A minibinder for an HTH luxR-type domain-containing protein

The target is the HTH luxR-type domain-containing protein of Aurantimonas coralicida.

Target sequence: MTVFAGCLGHLGLTAVEAAALLGCSPATVRAKMKGARQMTRDDAAAMIPLFRRILTGDVADEPAGVRDAAAALRILRGVEVVPERRPGPKPK

Starting binder sequence: LEELLRKLEEAIESMVILAAVFPPDSDVAIAVKIRLSNFGVPPSVYEGLREKFTEEEKERLHAKAARRVIELYEEIVELLEEFVAQ

Computed backbone of the complex, before any changes:
Amino acid sequence: MTVFAGCLGHLGLTAVEAAALLGCSPATVRAKMKGARQMTRDDAAAMIPLFRRILTGDVADEPAGVRDAAAALRILRGVEVVPERRPGPKPK
Amino acid sequence: LEELLRKLEEAIESMVILAAVFPPDSDVAIAVKIRLSNFGVPPSVYEGLREKFTEEEKERLHAKAARRVIELYEEIVELLEEFVAQ
């Protein structure tokens, strides 16, 4: 797993979505994921705000995978043993 | 970038622990399994790990592993900021 691939996996972005975020082609995204091309500072700069939005939960306008990441962190913040079988808002 | 990779991997490992120590149908386990599928982690990984924990160990790991994932995401952001500055 490359650093670039790991970041995209944690952000929940598809190659197409990452291409839109980073201003490159999906083929370039896939090359960077494999390590055939390097992650740039501009790539990292584009990712930072999205990681922060996942951490804060400010993801209403983001792709589904990003919203799932934020939802997961919200669930994790609530952990001090939550017995399951609880209905609630569950974005999908 | 070596430290950043380590943090990215440790976050995956912490999610594996969460999938193993929470009930399989819990909101926590379901959420982290979705996350782990993004990395190609097969269910056998956390299902096998579940057998290695005692019930007491599982209880100790719940909040610890959940907190660790959040901490690692914060650290990942800091390391990305350092990379941008270089």
């Amino acid at each position: 797993m490359t650093v670039f691939a790991g970041c995209l996996g944690h952000l929940g972005l598809t190659a197409v979505e990452a291409a839109a975020l980073l201003g490159c082609s999906p083929a370039t995204v896939r090359a960077k994921m494999k390590g055939a091309r390097q992650m740039t500072r501009d790539d990292a700069a584009a990712m930072i705000p999205l990681f922060r939005r996942i951490l804060t939960g400010d993801v209403a306008d983001e792709p589904a995978g990003v919203r799932d990441a934020a939802a997961a962190l919200r669930i994790l913040r609530g952990v001090e043993v939550v017995p399951e079988r609880r209905p609630g808002p569950k974005p999908k | 970038l070596e430290e950043l990779l380590r943090k990215l991997e440790e976050a995956i490992e912490s999610m594996v622990i969460l999938a193993a120590v929470f009930p399989p149908d819990s909101d926590v386990a379901i959420a982290v399994k979705i996350r782990l599928s993004n990395f190609g982690v097969p269910p056998s990984v956390y299902e096998g790990l579940r057998e290695k924990f005692t019930e007491e160990e599982k209880e100790r790991l719940h909040a610890k592993a959940a907190r660790r994932v959040i901490e690692l995401y914060e650290e990942i952001v800091e390391l990305l900021e350092e990379f941008v500055a270089q």

The structures and binding outcomes described here are all predictions, with no experimental measurements behind them.

The first candidate combines Leu8Asn in the binder's first helix with Ala31Leu in its second, and the computed call is worse than the starting design. Leu8 lies against the target's Val3, Gly6, Cys7 and His10. Asparagine forms a hydrogen bond to the Cys7 backbone but gives up Val3, while binder position 31 meets target Ala72 with either side chain. A polar amide may suit this largely nonpolar patch poorly, although the larger Leu31 could share the blame. The starting design remains the current lead.

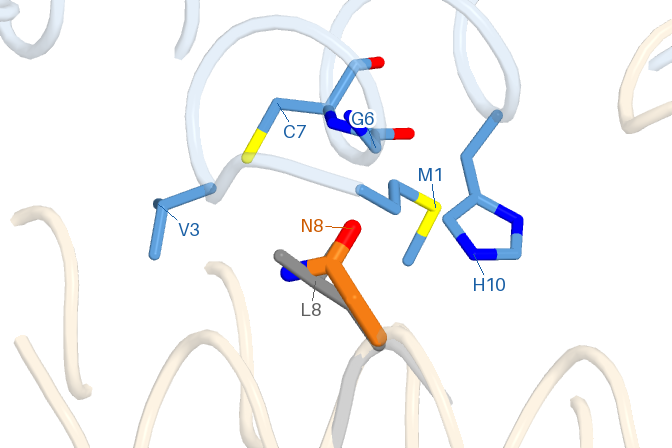
Leu8Asn, with the old side chain in gray, the new one in orange, and target Met1, Val3, Gly6, Cys7 and His10 in blue. Here and below, any dashes link polar atoms that lie close in one sampled model; the text counts only contacts that most of the models share.

The Asp27Glu variant is predicted to bind about as tightly as the current lead. Both acids rest against target Ile75 from the binder's second helix. The added methylene preserves the charge and finds no new partner, and the mutation is not kept.

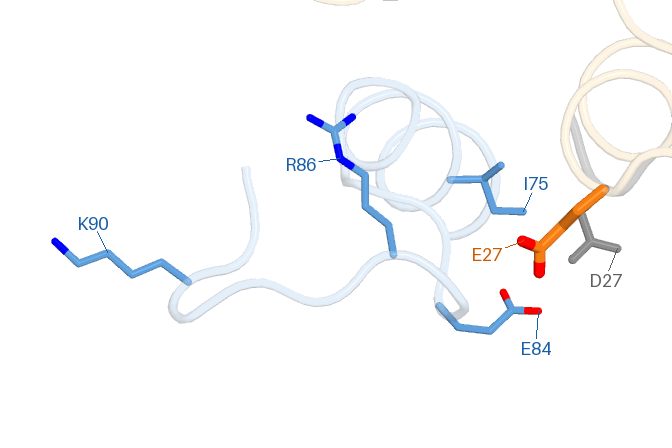
Asp27Glu with target Ile75, Glu84, Arg86 and Lys90.

The Leu8Ile mutant is expected to bind the target much as the current lead does. Isoleucine loses touch with target Cys7 but retains Val3, Gly6 and His10, along with the hydrogen bond from its own backbone to His10. An aliphatic side chain of the same size appears to serve despite its different branching. Leucine stays.

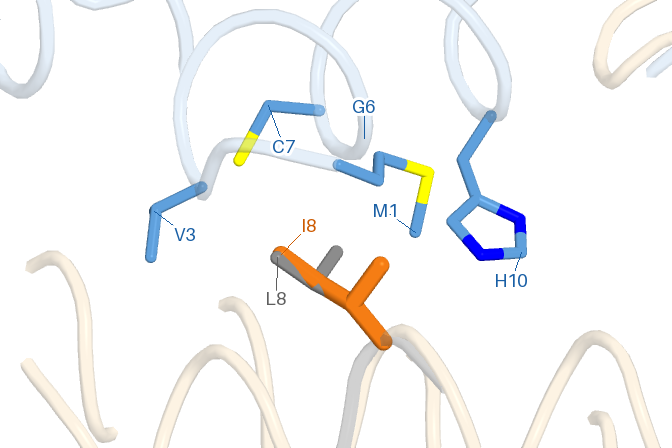
Leu8Ile beside target Val3, Gly6, Cys7 and His10.

Computed against the current lead, Arg35Gln with Gly48Glu is positive for binding. In the second helix, Arg35 donates a hydrogen bond to the backbone of target His10. Glutamine bonds to the backbone of target Asp68 instead and still lies against Ala69 and Ala72. Nearby, binder Ile34 gains contact with Asp68, and binder Asn38 settles against target Gly9. Glu48, in the third helix, has no lasting contact with the target. The shorter, neutral glutamine may let the second helix seat better, but neither mutation is tested alone. Both pass into the current lead.

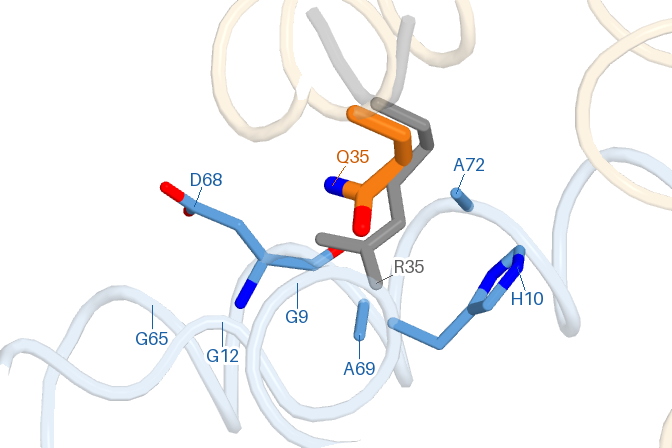
Arg35Gln with target Gly9, His10, Asp68, Ala69 and Ala72.

Calculations indicate that Leu8Phe together with Tyr73Arg disfavors complex formation. Tyr73, in the binder's fourth helix, hydrogen-bonds to target His10 and nestles among Phe51, Ile54, Leu55 and Leu73. Arginine holds on to His10 and Leu73 but leaves the rest of that hydrophobic cluster. Phe8 reaches target Met1 while losing its backbone hydrogen bond to His10. Charge in a nonpolar site and added bulk at position 8 are both plausible costs, and the pair is dropped.

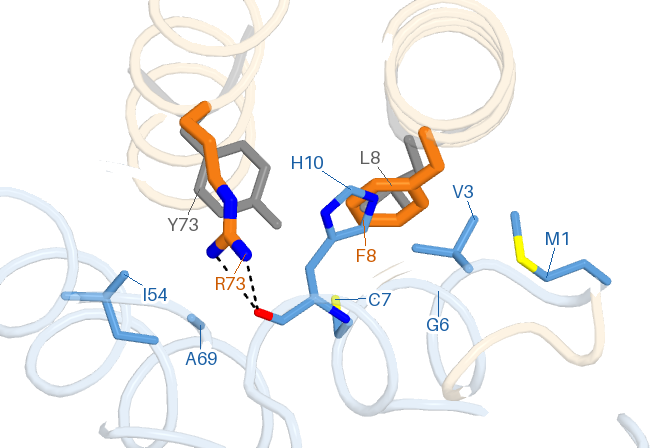
Leu8Phe and Tyr73Arg with target Met1, Val3, His10, Ile54 and Ala69.

For Leu79Gly, the predicted call is better than the current lead. Neither residue at this fourth-helix position makes sustained contact with the target, and glycine usually destabilizes a helix, so the result has no evident structural explanation. Gly79 is carried forward.

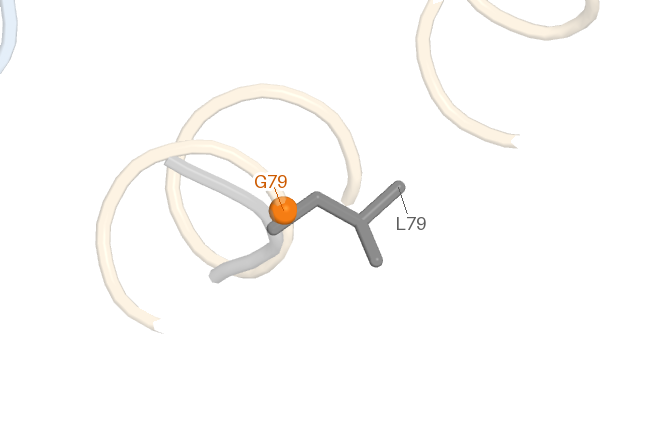
Leu79Gly, with no target residue near enough to be drawn.

The modelled complex with the Ala66Ile variant is less tight than that with the current lead. Ala66, in the fourth helix, fits against target Leu76 and Val79, and isoleucine extends to Glu80 as well. Elsewhere, however, binder Val28 shifts from target Ile75 to Leu76, and binder Tyr73 loses target Ile54. The bulky branched group may act as a wedge where a methyl already suffices. Alanine is retained.

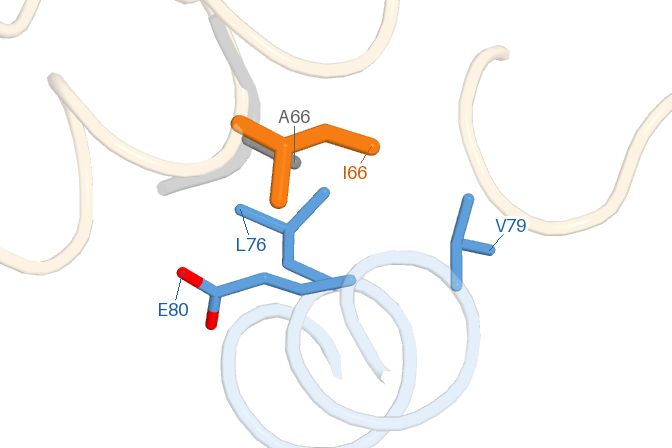
Ala66Ile beside target Leu76, Val79 and Glu80.

The Tyr73Phe mutant is expected to bind about as avidly as the current lead. Removing the hydroxyl removes the hydrogen bond to target His10, but the ring still touches His10, Phe51, Ile54, Leu55 and Leu73. This suggests that nonpolar packing matters more here than the hydrogen bond. Tyrosine stays.

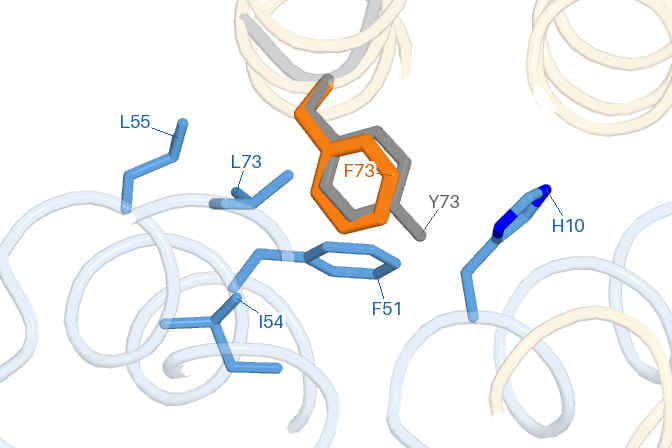
Tyr73Phe among target His10, Phe51, Ile54, Leu55 and Leu73.

Set against the current lead, Val77Tyr has a flat computed outcome. Valine, in the fourth helix, contacts target Phe51 and Arg52, and tyrosine adds Ile48 and Leu55. At the same time, binder Tyr73 loses Leu55, and the salt bridge between binder Glu81 and target Arg52 disappears. The ring seems to gain surface at its neighbors' expense, and it is not adopted.

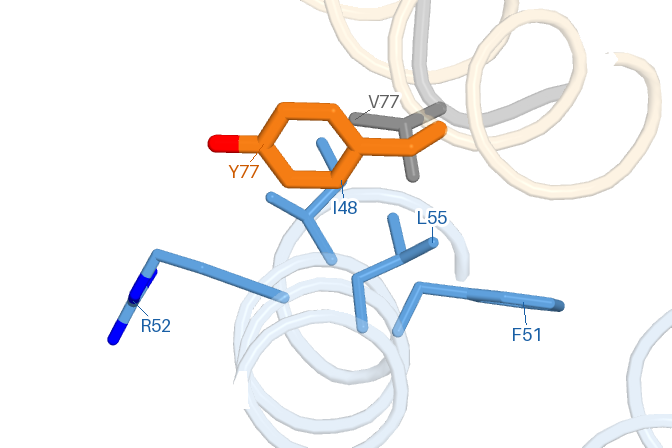
Val77Tyr with target Ile48, Phe51, Arg52 and Leu55.

Calculations indicate that Tyr73Met with Val84Trp is roughly neutral toward complex formation. Methionine maintains contact with target His10, Phe51 and Leu73 but gives up Ile54, Leu55 and the hydrogen bond. Near the end of the fourth helix, Trp84 keeps target Ala45 and trades Ala44 for Arg41, to which its backbone also hydrogen-bonds. Each mutation may be harmless, or one may offset the other. Neither is kept.

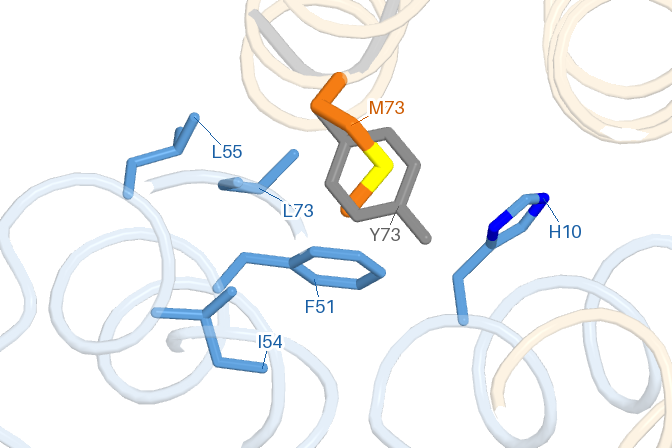
Tyr73Met among target His10, Phe51, Ile54, Leu55 and Leu73.

For His62Arg, the computed call is better than the current lead. This fourth-helix position only grazes target Val79 with either side chain. The added positive charge might act over a longer range, but no new contact accounts for the gain. Arg62 joins Gln35, Glu48 and Gly79 in the current lead.

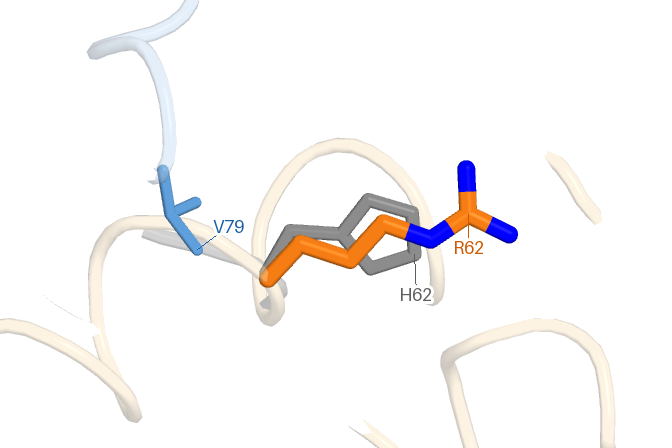
His62Arg near target Val79.

The Leu8Trp variant is predicted to bind far less tightly than the current lead. The indole touches all of leucine's partners and reaches target Phe51, but the backbone hydrogen bond to target His10 is gone. Binder Leu5 also loses target Val3, binder Phe39 loses target Met1, and binder Asn38 no longer bonds to target Gly9. Tryptophan is probably too large for the site and disturbs the surrounding fit, a reading consistent with the tolerance of isoleucine and the setback in the candidate containing Phe8. Leucine is retained.

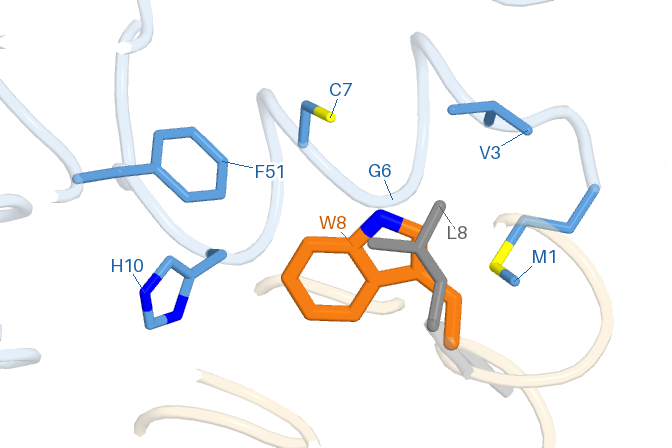
Leu8Trp with target Met1, Val3, Gly6, Cys7, His10 and Phe51.

The double mutant Leu18Ile and Ile76Met is expected to bind much as the current lead does. Position 18, in the binder's first helix, meets target Leu76 as either isomer. In the fourth helix, Met76 preserves isoleucine's contact with target Phe51 and stretches to His10. Both mutations conserve nonpolar character, which may be why so little changes. The current lead stands.

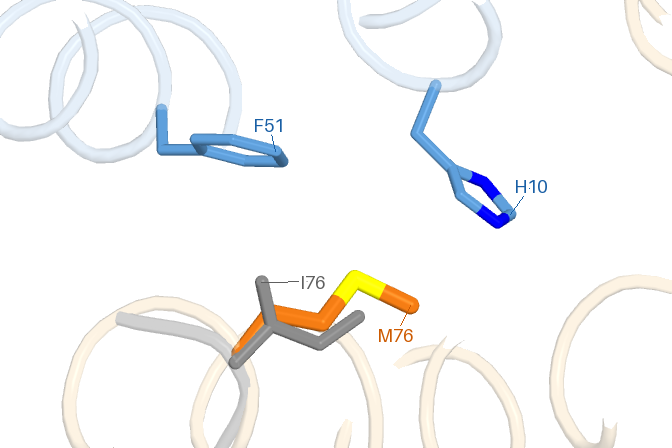
Ile76Met beside target His10 and Phe51.

Computed against the current lead, Ile76Arg is strongly negative for binding. Arginine still touches target Phe51 and now lies against His10 and hydrogen-bonds to it, while binder Tyr73 loses both its bond and its packing there. Binder Ala66 also parts from target Leu76. Since Tyr73Phe shows that hydrogen bond to be dispensable, the likelier costs are the disturbed packing and a charge buried where nonpolar isoleucine and methionine are accepted. The mutation is discarded.

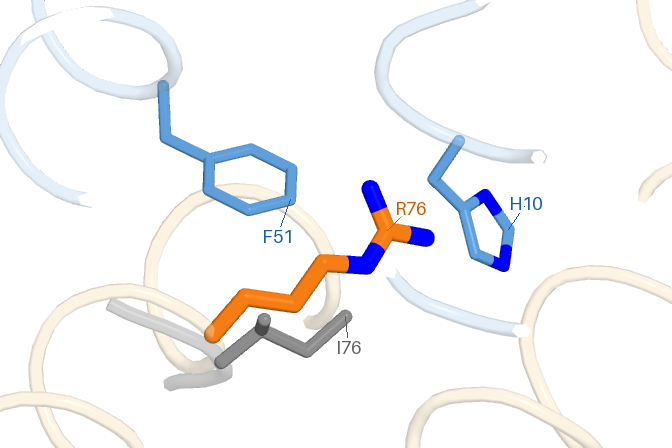
Ile76Arg beside target His10 and Phe51.

Calculations indicate that Ile12Ser with Asn38Asp strongly disfavors complex formation. Ile12, in the first helix, covers target Met1, whereas serine merely brushes His10. Asn38, in the second helix, hydrogen-bonds to the backbone of target Gly9; aspartate, which lacks the amide donor, loses that hold and only skims Gly12. Binder Phe39 also comes away from target Met1 and Gly6. A hydrophobic contact and a polar anchor vanish together, so their shares of the loss cannot be separated. Neither mutation is kept.

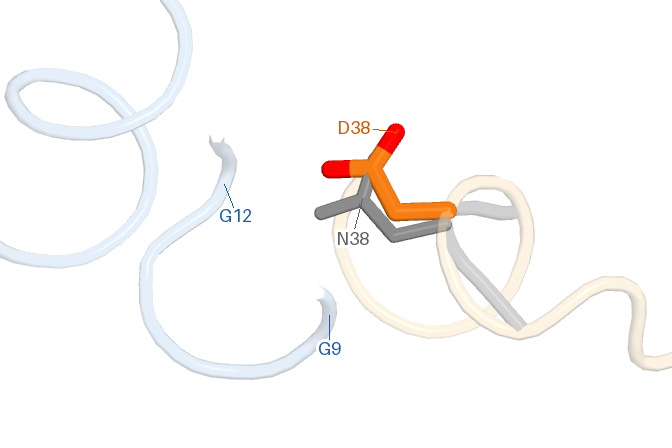
Asn38Asp near target Gly9 and Gly12.

For Gln35Leu, the predicted call is no clear difference from the current lead. Leucine cannot make glutamine's hydrogen bond to the backbone of target Asp68, but it rests against Asp68, Ala69 and Ala72. Packing may replace the bond, or the bond may contribute little, which cautions against crediting it with the earlier gain. Glutamine stays.

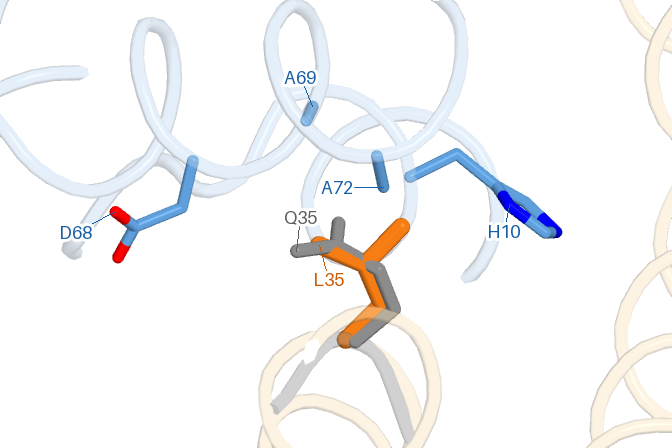
Gln35Leu with target His10, Asp68, Ala69 and Ala72.

The modelled complex with the Val77Phe variant is about as tight as that with the current lead. Like tyrosine, phenylalanine adds target Ile48 and Leu55 to valine's contacts, while binder Tyr73 loses Leu55 and binder Glu81 loses its salt bridge to target Arg52. The exchange therefore seems to come from the ring, with or without a hydroxyl. Valine is retained.

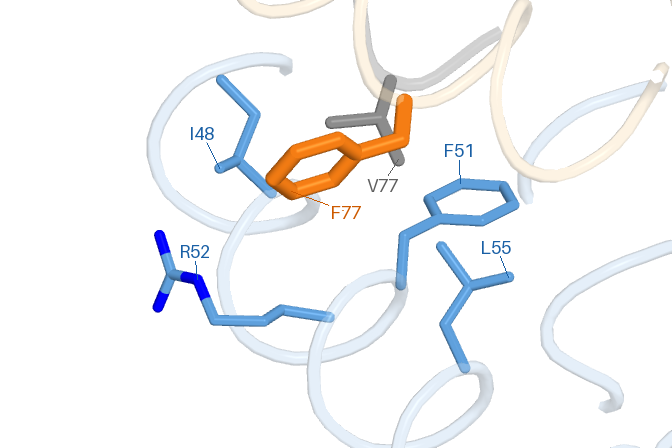
Val77Phe with target Ile48, Phe51, Arg52 and Leu55.

The mutant carrying Leu1Thr and Arg62Glu is expected to bind about as avidly as the current lead. At the binder's N terminus, threonine reduces leucine's contact with target Val3 to a glancing one. Glu62, like arginine, hardly reaches target Val79. That the charge can be reversed, at least in this pairing, argues against a simple electrostatic reason for the gain from His62Arg. Neither mutation is adopted.

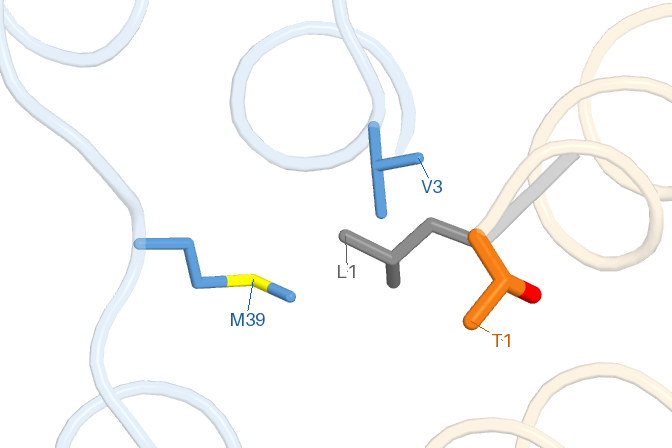
Leu1Thr near target Val3 and Met39.

The best design overall carries Arg35Gln, Gly48Glu, His62Arg and Leu79Gly. It is predicted to bind far better than the starting design, and its interface is modelled with confidence.

Final binder sequence: LEELLRKLEEAIESMVILAAVFPPDSDVAIAVKIQLSNFGVPPSVYEELREKFTEEEKERLRAKAARRVIELYEEIVEGLEEFVAQ

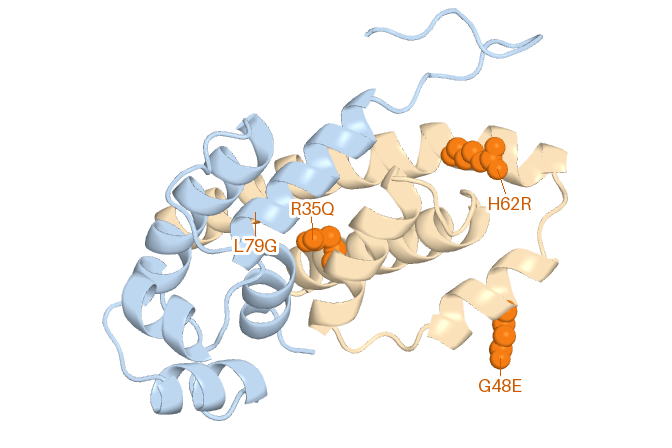
The whole final complex, with the target in pale blue, the binder in pale orange, and the side chains that differ from the start as orange spheres.

The predictions favor a binder that covers this target's nonpolar surfaces with side chains of matching size. Against target Val3, Gly6 and His10, binder position 8 does best with leucine or isoleucine. Binder Ile12 and Asn38, which meet target Met1 and the Gly9 backbone, are best preserved together. Along the binder's fourth helix, the models prefer a small residue at 66 and accept tyrosine or phenylalanine at 73 and an uncharged, nonpolar chain at 76, the last two positions facing target Phe51. Valine suffices at 77 and leaves binder Glu81 paired with target Arg52. At binder position 35, neutral glutamine and leucine serve about equally well beside target Asp68, Ala69 and Ala72.

The predictions disfavor tryptophan at binder position 8, isoleucine at 66 and arginine at 76, each of which gains a contact while disrupting others. Asparagine or phenylalanine at 8 and arginine at 73 are also suspect, though seen only in paired mutations. The computed gains leave the hydrophobic center of the interface unmutated, and those at binder positions 62 and 79 arise with little or no target contact, so they offer no general rule for choosing a side chain.